# Editing a minibinder against a DUF2384 domain-containing protein

The target is a DUF2384 domain-containing protein.

Target sequence: MFRAVVRLFALWELTDEQASLLVDLPLRTFRRWKAGDLGRIDRDGKARLSNLMGIHKALRVIFSEPARGYRWIKAPNEAFGGRSALEIMLGGELTDLMRVRRYLDAERGSW

Starting binder sequence: SEEIRRMYAEFSRLRAKLLRLMRKYRKNPKVRKLKEKLRKVNIENFQTVFAYGEGEISEEEAKKALKKARKKLLEYIREAERIVEEEKRR

This is the structural model for those sequences.
Amino acid sequence: MFRAVVRLFALWELTDEQASLLVDLPLRTFRRWKAGDLGRIDRDGKARLSNLMGIHKALRVIFSEPARGYRWIKAPNEAFGGRSALEIMLGGELTDLMRVRRYLDAERGSW
Amino acid sequence: SEEIRRMYAEFSRLRAKLLRLMRKYRKNPKVRKLKEKLRKVNIENFQTVFAYGEGEISEEEAKKALKKARKKLLEYIREAERIVEEEKRR
């Protein structure tokens, strides 16, 4: 899962600083794990990875062209007060990721 | 635009009403079919608003699509109300 999320961050064109915030790791630790020296992922980390993959999967359902999803994540959005979904997620809390995921689930008509 | 935002907010309120009507009877085949119709309209509407924000379609084109989506959603609400009434008579 971690490797898949790192590939997703590359598709979103995130810096290592931004990526480390989303997974709540010190920058040095994130870079070490990205290079293959993966440590233990705690419960919070697993929840963050799950939400990030859920966001990606929801966007793939919504947009047949993946690039539209990548643009959406960075685009200003009225549902987020004019901030992008990425700007919301960069708040650094697990609940910031969950807010974006819940928004996408609701917009595609999930129960 | 402010009008596009208002139209999308109204769609979202109607969607919430429709989901509340259907929730108790989500295993009913008619409800499942209606939920699939809702899913398609949700995705189309989301795509429309994003395309407008990207400059791919005009404000007039976006308004026309949003009005059409609203009309469909009102039809689905009436259909859901009929299904609910039928279920209450069982």
């Amino acid at each position: 899962m971690f490797r898949a999320v790192v590939r997703l961050f590359a598709l979103w064109e995130l810096t290592d600083e931004q990526a480390s915030l989303l997974v709540d790791l010190p920058l040095r630790t994130f870079r070490r794990w990205k290079a293959g020296d993966l440590g233990r992922i705690d419960r919070d980390g697993k929840a963050r990875l799950s939400n990030l993959m859920g966001i990606h999967k929801a966007l793939r359902v919504i947009f047949s062209e993946p690039a539209r999803g990548y643009r959406w994540i960075k685009a200003p959005n009225e549902a987020f007060g004019g901030r992008s979904a990425l700007e919301i997620m960069l708040g650094g809390e697990l609940t910031d990721l969950m807010r974006v995921r819940r928004y996408l689930d609701a917009e595609r008509g999930s129960w | 635009s402010e009008e596009i935002r208002r139209m999308y907010a109204e769609f979202s309120r109607l969607r919430a009403k429709l989901l509340r009507l259907m929730r108790k009877y989500r295993k009913n085949p008619k409800v499942r079919k209606l939920k699939e119709k809702l899913r398609k309209v949700n995705i189309e509407n989301f795509q429309t608003v994003f395309a407008y924000g990207e400059g791919e379609i005009s404000e007039e084109e976006a308004k026309k699509a949003l009005k059409k989506a609203r009309k469909k959603l009102l039809e689905y609400i009436r259909e859901a109300e009929r299904i609910v009434e039928e279920e209450k008579r069982r």

Every structure and binding outcome described here comes from computational prediction, not from measurement.

## 1. L19A

Given L19A, predicted binding stays level with that of the starting design. Binder L19, in helix 1, rests against target W111, and the much smaller alanine still reaches that ring. Binder R26 loses its contact with W111, and binder K35 its hydrogen bond to the backbone of target G109, at no evident cost. The starting design remains the best so far.

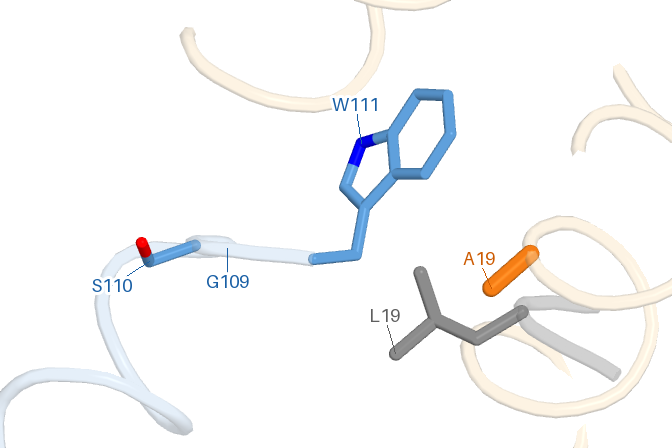
L19A near target G109, S110 and W111, with the old side chain in gray, the new one in orange and target residues in blue. Each close-up shows one of several predicted models, with close polar atoms joined by dashes; some don't hold up in repeat predictions, and the text doesn't count them.

## 2. R15N

With R15N present, the binder's predicted hold on the target is about the same. Binder R15, in helix 1, forms a salt bridge with target E107, whereas asparagine only grazes target A106 and G109. New contacts may compensate: binder R23 and V31 meet target W111, and binder K35 meets target S110. The edit is not kept.

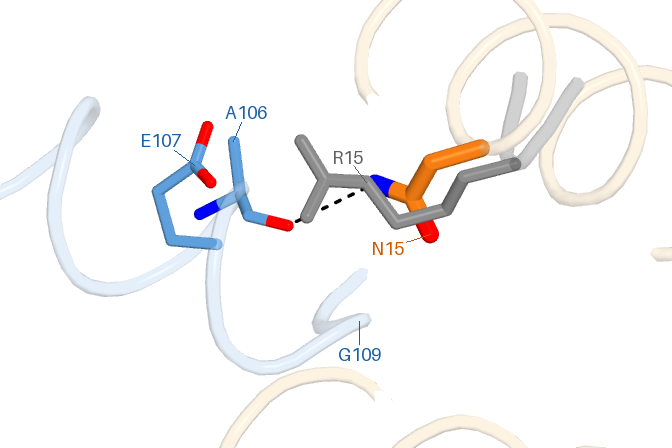
R15N beside target A106, E107 and G109.

## 3. R15Y+K35Y

If R15Y+K35Y is made, the binder is expected to bind worse. Tyrosines replace both the arginine that pairs with target E107 and the helix 2 lysine that bonds to the target G109 backbone and lies against W111. Lost charge or added bulk could be responsible, but the variant cannot be placed reliably on the target, and neither edit can be singled out. Both are dropped.

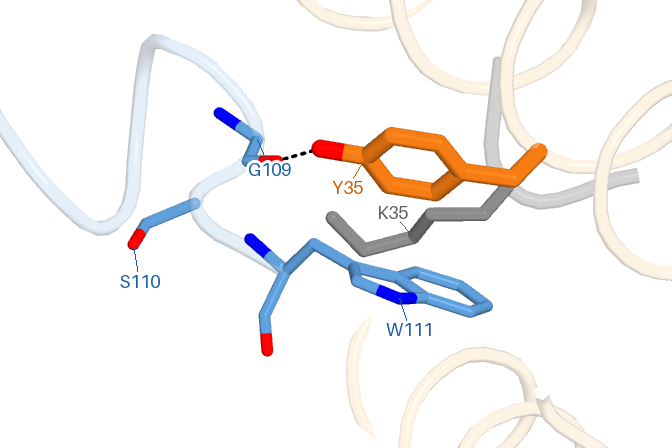
K35Y with target G109, S110 and W111.

## 4. R39Q

Once R39Q is made, the modelled interaction is strengthened. Arginine and glutamine at this helix 2 position both only brush target V61 and R108, so the contacts do not explain the gain. One possibility is that removing a positive charge near R108 eases repulsion. The R39Q variant becomes the best design so far.

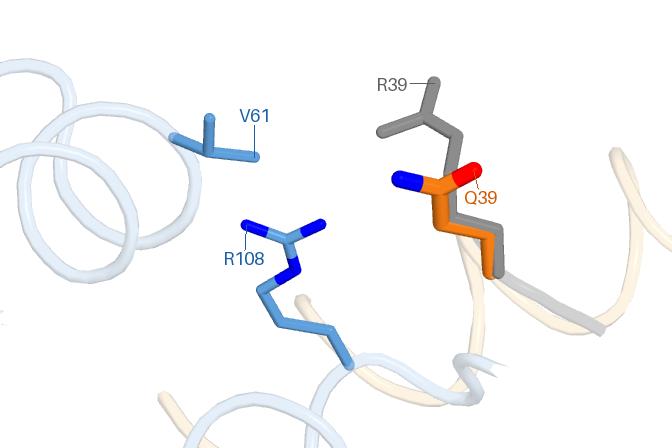
R39Q near target V61 and R108.

## 5. K27S+R82K

The K27S+R82K form is predicted to perform on a par with the best design so far. Binder position 27 lies in a loop and position 82 in helix 3, and neither keeps up a contact with the target before or after editing. The pair is not carried forward.

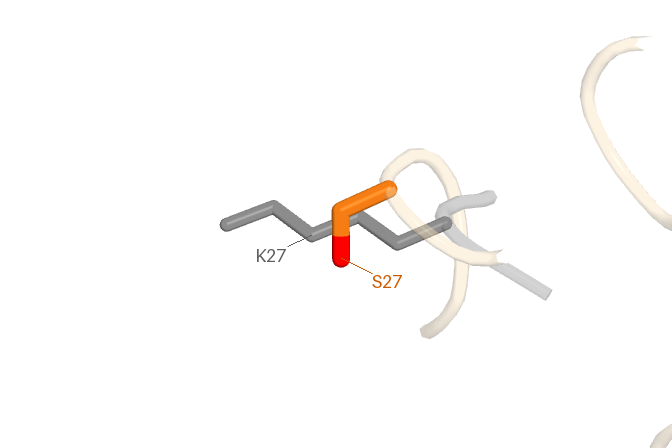
K27S, with no target residue close enough to draw.

## 6. K27S

For K27S alone, the computed strength of binding persists. Like lysine, serine in this binder loop has no lasting partner on the target. The result also suggests that the previous pair was not concealing two opposing effects. K27 stays.

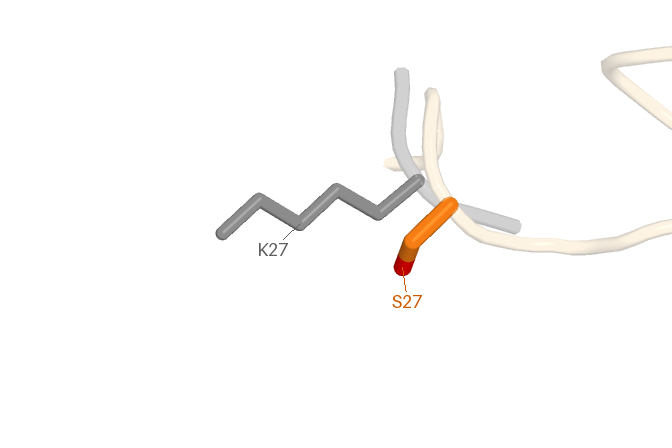
The K27S edit, with no target residue within drawing range.

## 7. F50D

Given F50D, predicted binding drops sharply. Binder F50, in helix 2, nestles among target F63, R68, R71 and W72, where aromatic rings and long arginine side chains offer surfaces suited to a phenyl ring. Aspartate might seem a match for the arginines, but it is short and costly to bury. Lost nonpolar packing is the likely cause, although the variant yields no dependable binding arrangement to inspect. F50 stays.

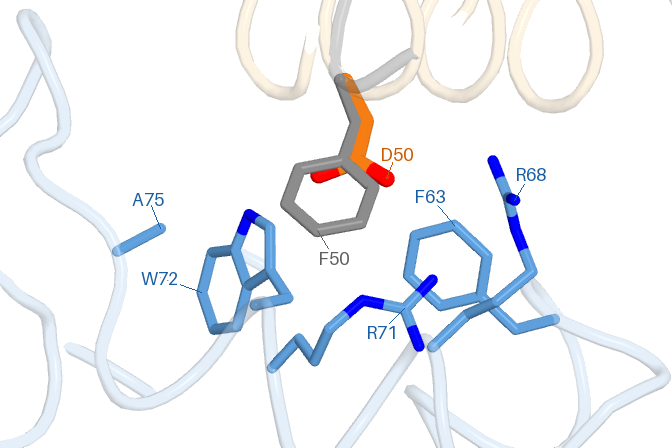
F50D laid onto the earlier design's pose, among target F63, R68, R71, W72 and A75.

## 8. K35A

With K35A present, the binder's modelled grip holds. Binder K35 hydrogen-bonds to the backbone of target G109 and leans on S110 and W111. Alanine keeps only the W111 contact, while binder V31 also comes to touch that ring. The lysine's hydrogen bond thus appears dispensable here, but the edit is not adopted.

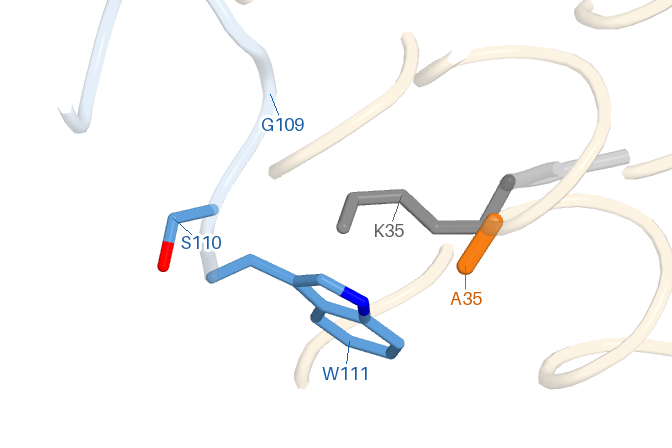
K35A beside target G109, S110 and W111.

## 9. Y8Q+F50Y

If Y8Q+F50Y is made, the binder is predicted to bind far worse. Binder Y8, in helix 1, touches and hydrogen-bonds to target E107, while binder F50 occupies the patch around target F63 and W72. An added hydroxyl may fit poorly there, or losing the ring at position 8 may matter. With no trustworthy model of the complex and neither edit tried alone, the cause remains open. Both are discarded.

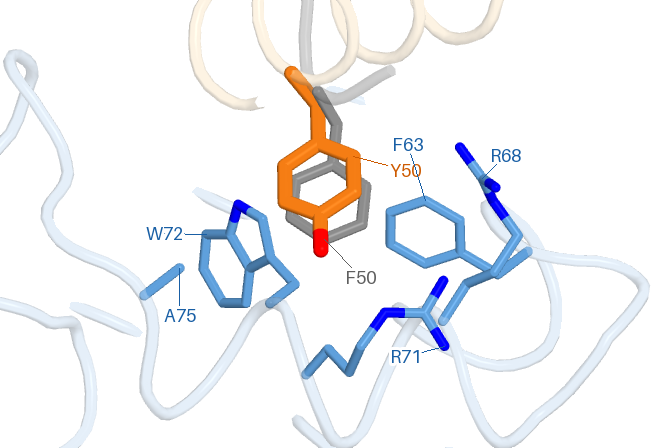
F50Y with target F63, R68, R71, W72 and A75.

## 10. L19A+A69Y

Once L19A+A69Y is made, the predicted interaction is greatly strengthened. Binder A19 still touches target W111, and binder position 69, in helix 3, has no consistent target contact as either residue. The changes appear elsewhere. Binder K35 gains a hydrogen bond to the backbone of target W111, and binder Q39 settles against target G109 and bonds to its backbone. Meanwhile, binder Y8 lets go of target E107, and binder R26 of W111.

L19A alone was neutral in trial 1, which hints at a role for A69Y, perhaps through the packing of the binder's helices. However, that trial preceded R39Q, and A69Y is not isolated, so the credit belongs to the pair. Both join R39Q in the best design so far.

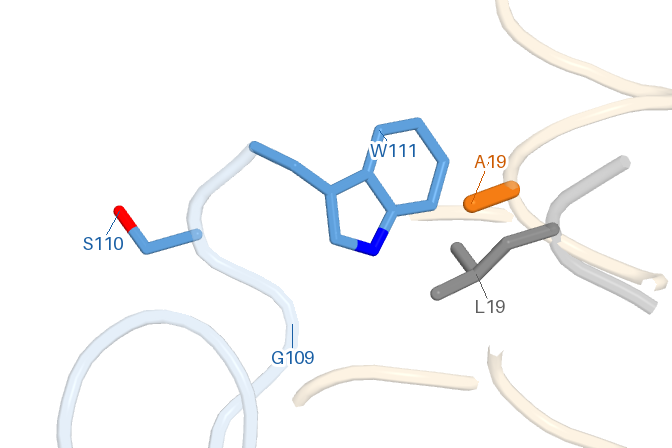
L19A alongside target G109, S110 and W111.

## 11. F46I

The F46I form is predicted to perform worse than the best design so far. Binder F46, in helix 2, spans target I62, F63, W72, Y103, L104 and E107. Isoleucine reaches only I62 and Y103, suggesting that hydrophobicity cannot replace the breadth of a ring. Although binder Y8 picks up target E78, binder A19 leaves target W111, and the backbone hydrogen bonds gained in trial 10 disappear. F46 is retained.

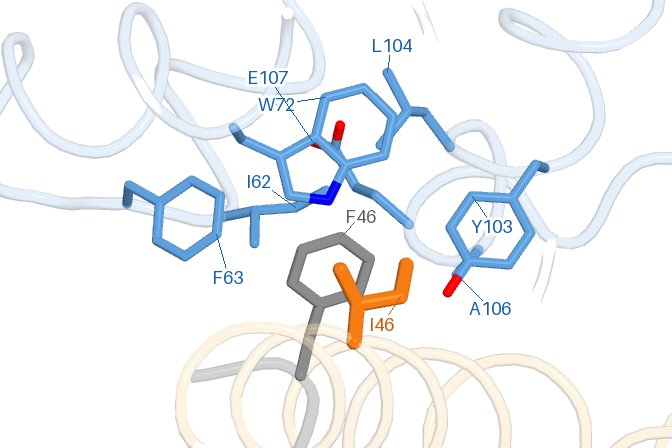
F46I among target I62, F63, W72, Y103, L104 and E107.

## 12. Q39S

For the Q39S variant, the computed strength of binding shrinks. Binder Q39 lies against target G109 and bonds to its backbone, whereas serine bonds to the backbone of target R108 instead. One hydrogen bond need not be worth another, and the shorter side chain probably cannot reproduce glutamine's reach and packing. Q39 stays.

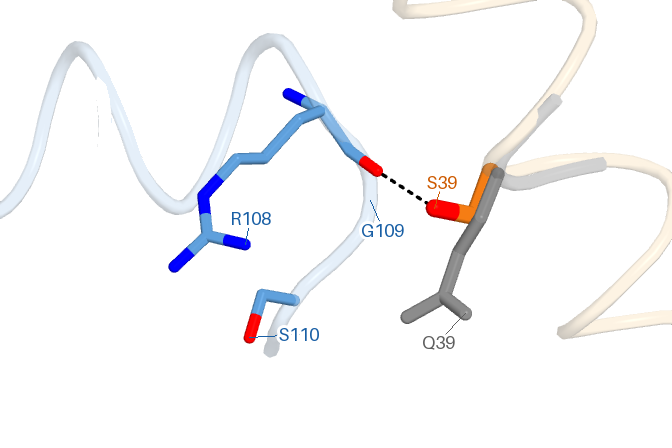
Q39S near target R108, G109 and S110.

## 13. Y8R

Given Y8R, predicted binding rises. By now binder Y8 only skims target E78. Arginine, long and rich in hydrogen-bond donors, bonds to target N77 and Y103, and binder R15 adds packing against target E107. The gain plausibly comes from putting an underused position to work. Y8R is carried forward with L19A, R39Q and A69Y.

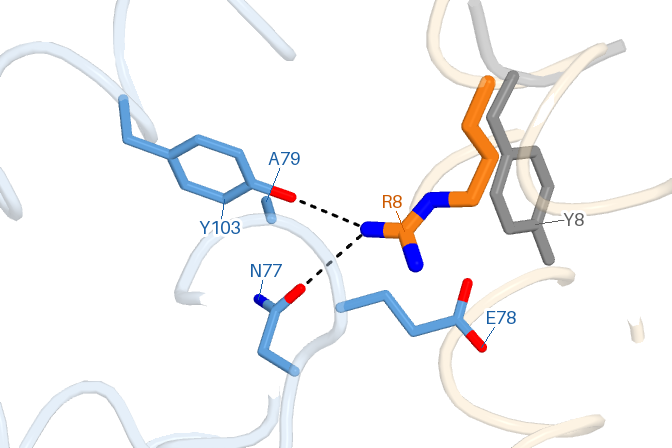
Y8R with target N77, E78, A79 and Y103.

## 14. Q39K+E54R

With Q39K+E54R present, the binder's hold is expected to loosen greatly. Lysine at binder position 39 gives up the bond to target G109 and makes only glancing contact with it and R108. Further along helix 2, E54R turns a salt bridge with target R71 into a meeting of positive charges. Binder N42 also loses its contact with target E107 and its bond to the R108 backbone. Either edit could contribute, and neither is kept.

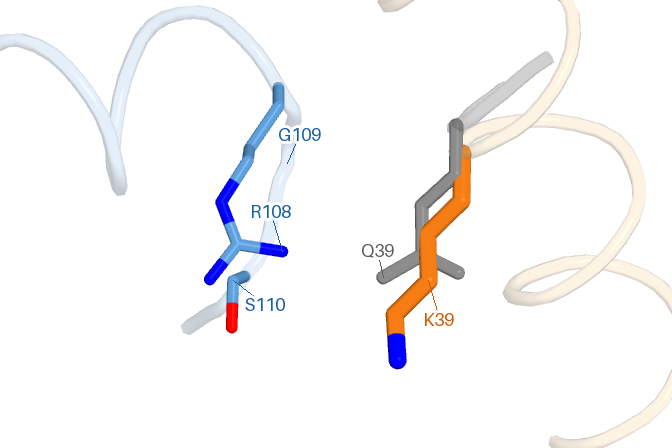
Q39K beside target R108, G109 and S110.

## 15. R5E+R15F

If R5E+R15F is made, the binder is predicted to bind much worse. Both edits remove salt bridges from helix 1. R5E puts a negative charge beside its former partner, target E78, while R15F trades target E107 for packing on G109 and W111. Binder L38 gains contact with W111, but binder K35 loses it, binder R8 loses its bond to target Y103, and binder N42 parts from E107. The new packing seemingly cannot repay these losses, though each edit's share is unknown. Both are dropped.

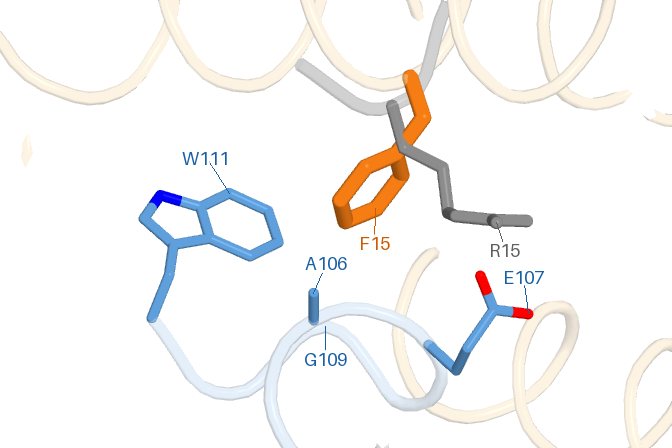
R15F with target A106, E107, G109 and W111.

## 16. Q39R

Once Q39R is made, the modelled interaction is severely undermined. Restoring the binder's original arginine removes the hydrogen bond and packing at target G109, leaving a faint touch on R108. This agrees with the other edits at position 39: serine is probably too short, while lysine and arginine bring positive charge near target R108. Q39 stays.

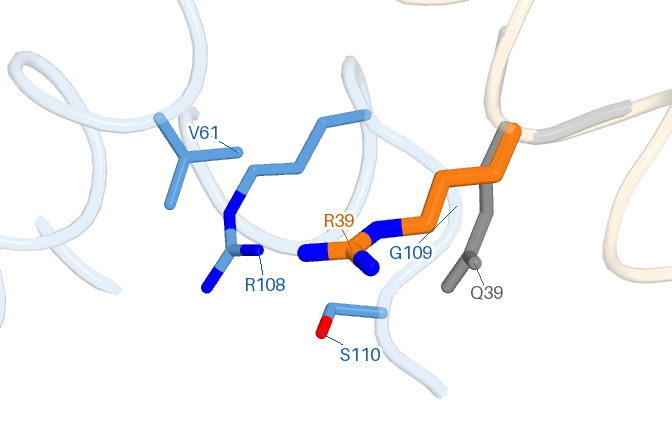
Q39R near target V61, R108, G109 and S110.

## The best design and what the target wants

The best design overall comes from trial 13. It carries Y8R+L19A+R39Q+A69Y and is predicted to bind far better than the start, with a confidently modelled interface.

Final binder sequence: SEEIRRMRAEFSRLRAKLARLMRKYRKNPKVRKLKEKLQKVNIENFQTVFAYGEGEISEEEAKKALKKYRKKLLEYIREAERIVEEEKRR

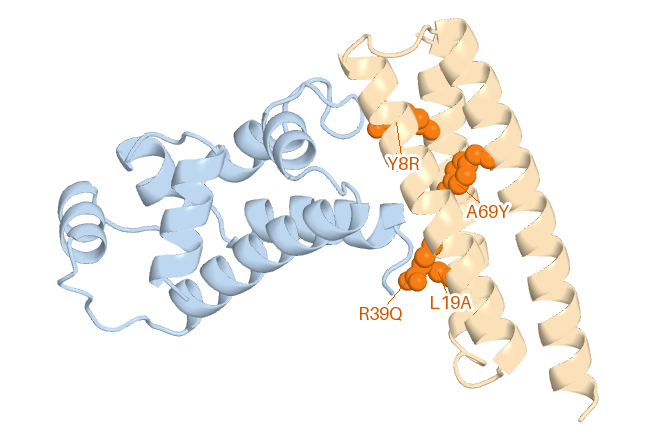
The final complex, with the target in pale blue, the binder in pale orange and side chains that differ from the start as orange spheres.

The predictions favor an aromatic center on binder helix 2, with F46 and F50 covering the target surface around F63 and W72. Beside them, binder I43 and Q47 engage target I62, though neither is varied here.

Around that center, they favor complementary charges: binder R5 and R15 facing target E78 and E107, and binder E54 and E56 facing target R71, with E56 also reaching R68. They also favor hydrogen-bonding side chains with enough reach, namely arginine at binder position 8 for target N77 and Y103, and neutral glutamine at 39 for the target G109 backbone. Near target W111, binder positions 19 and 35 each tolerate alanine, and A19 is favored together with Y69, which lies outside the interface.

The predictions disfavor replacing the central rings with smaller side chains, and placing serine or a positive charge at binder position 39. On the evidence of paired edits only, they also argue against putting like charges opposite target R71 or E78.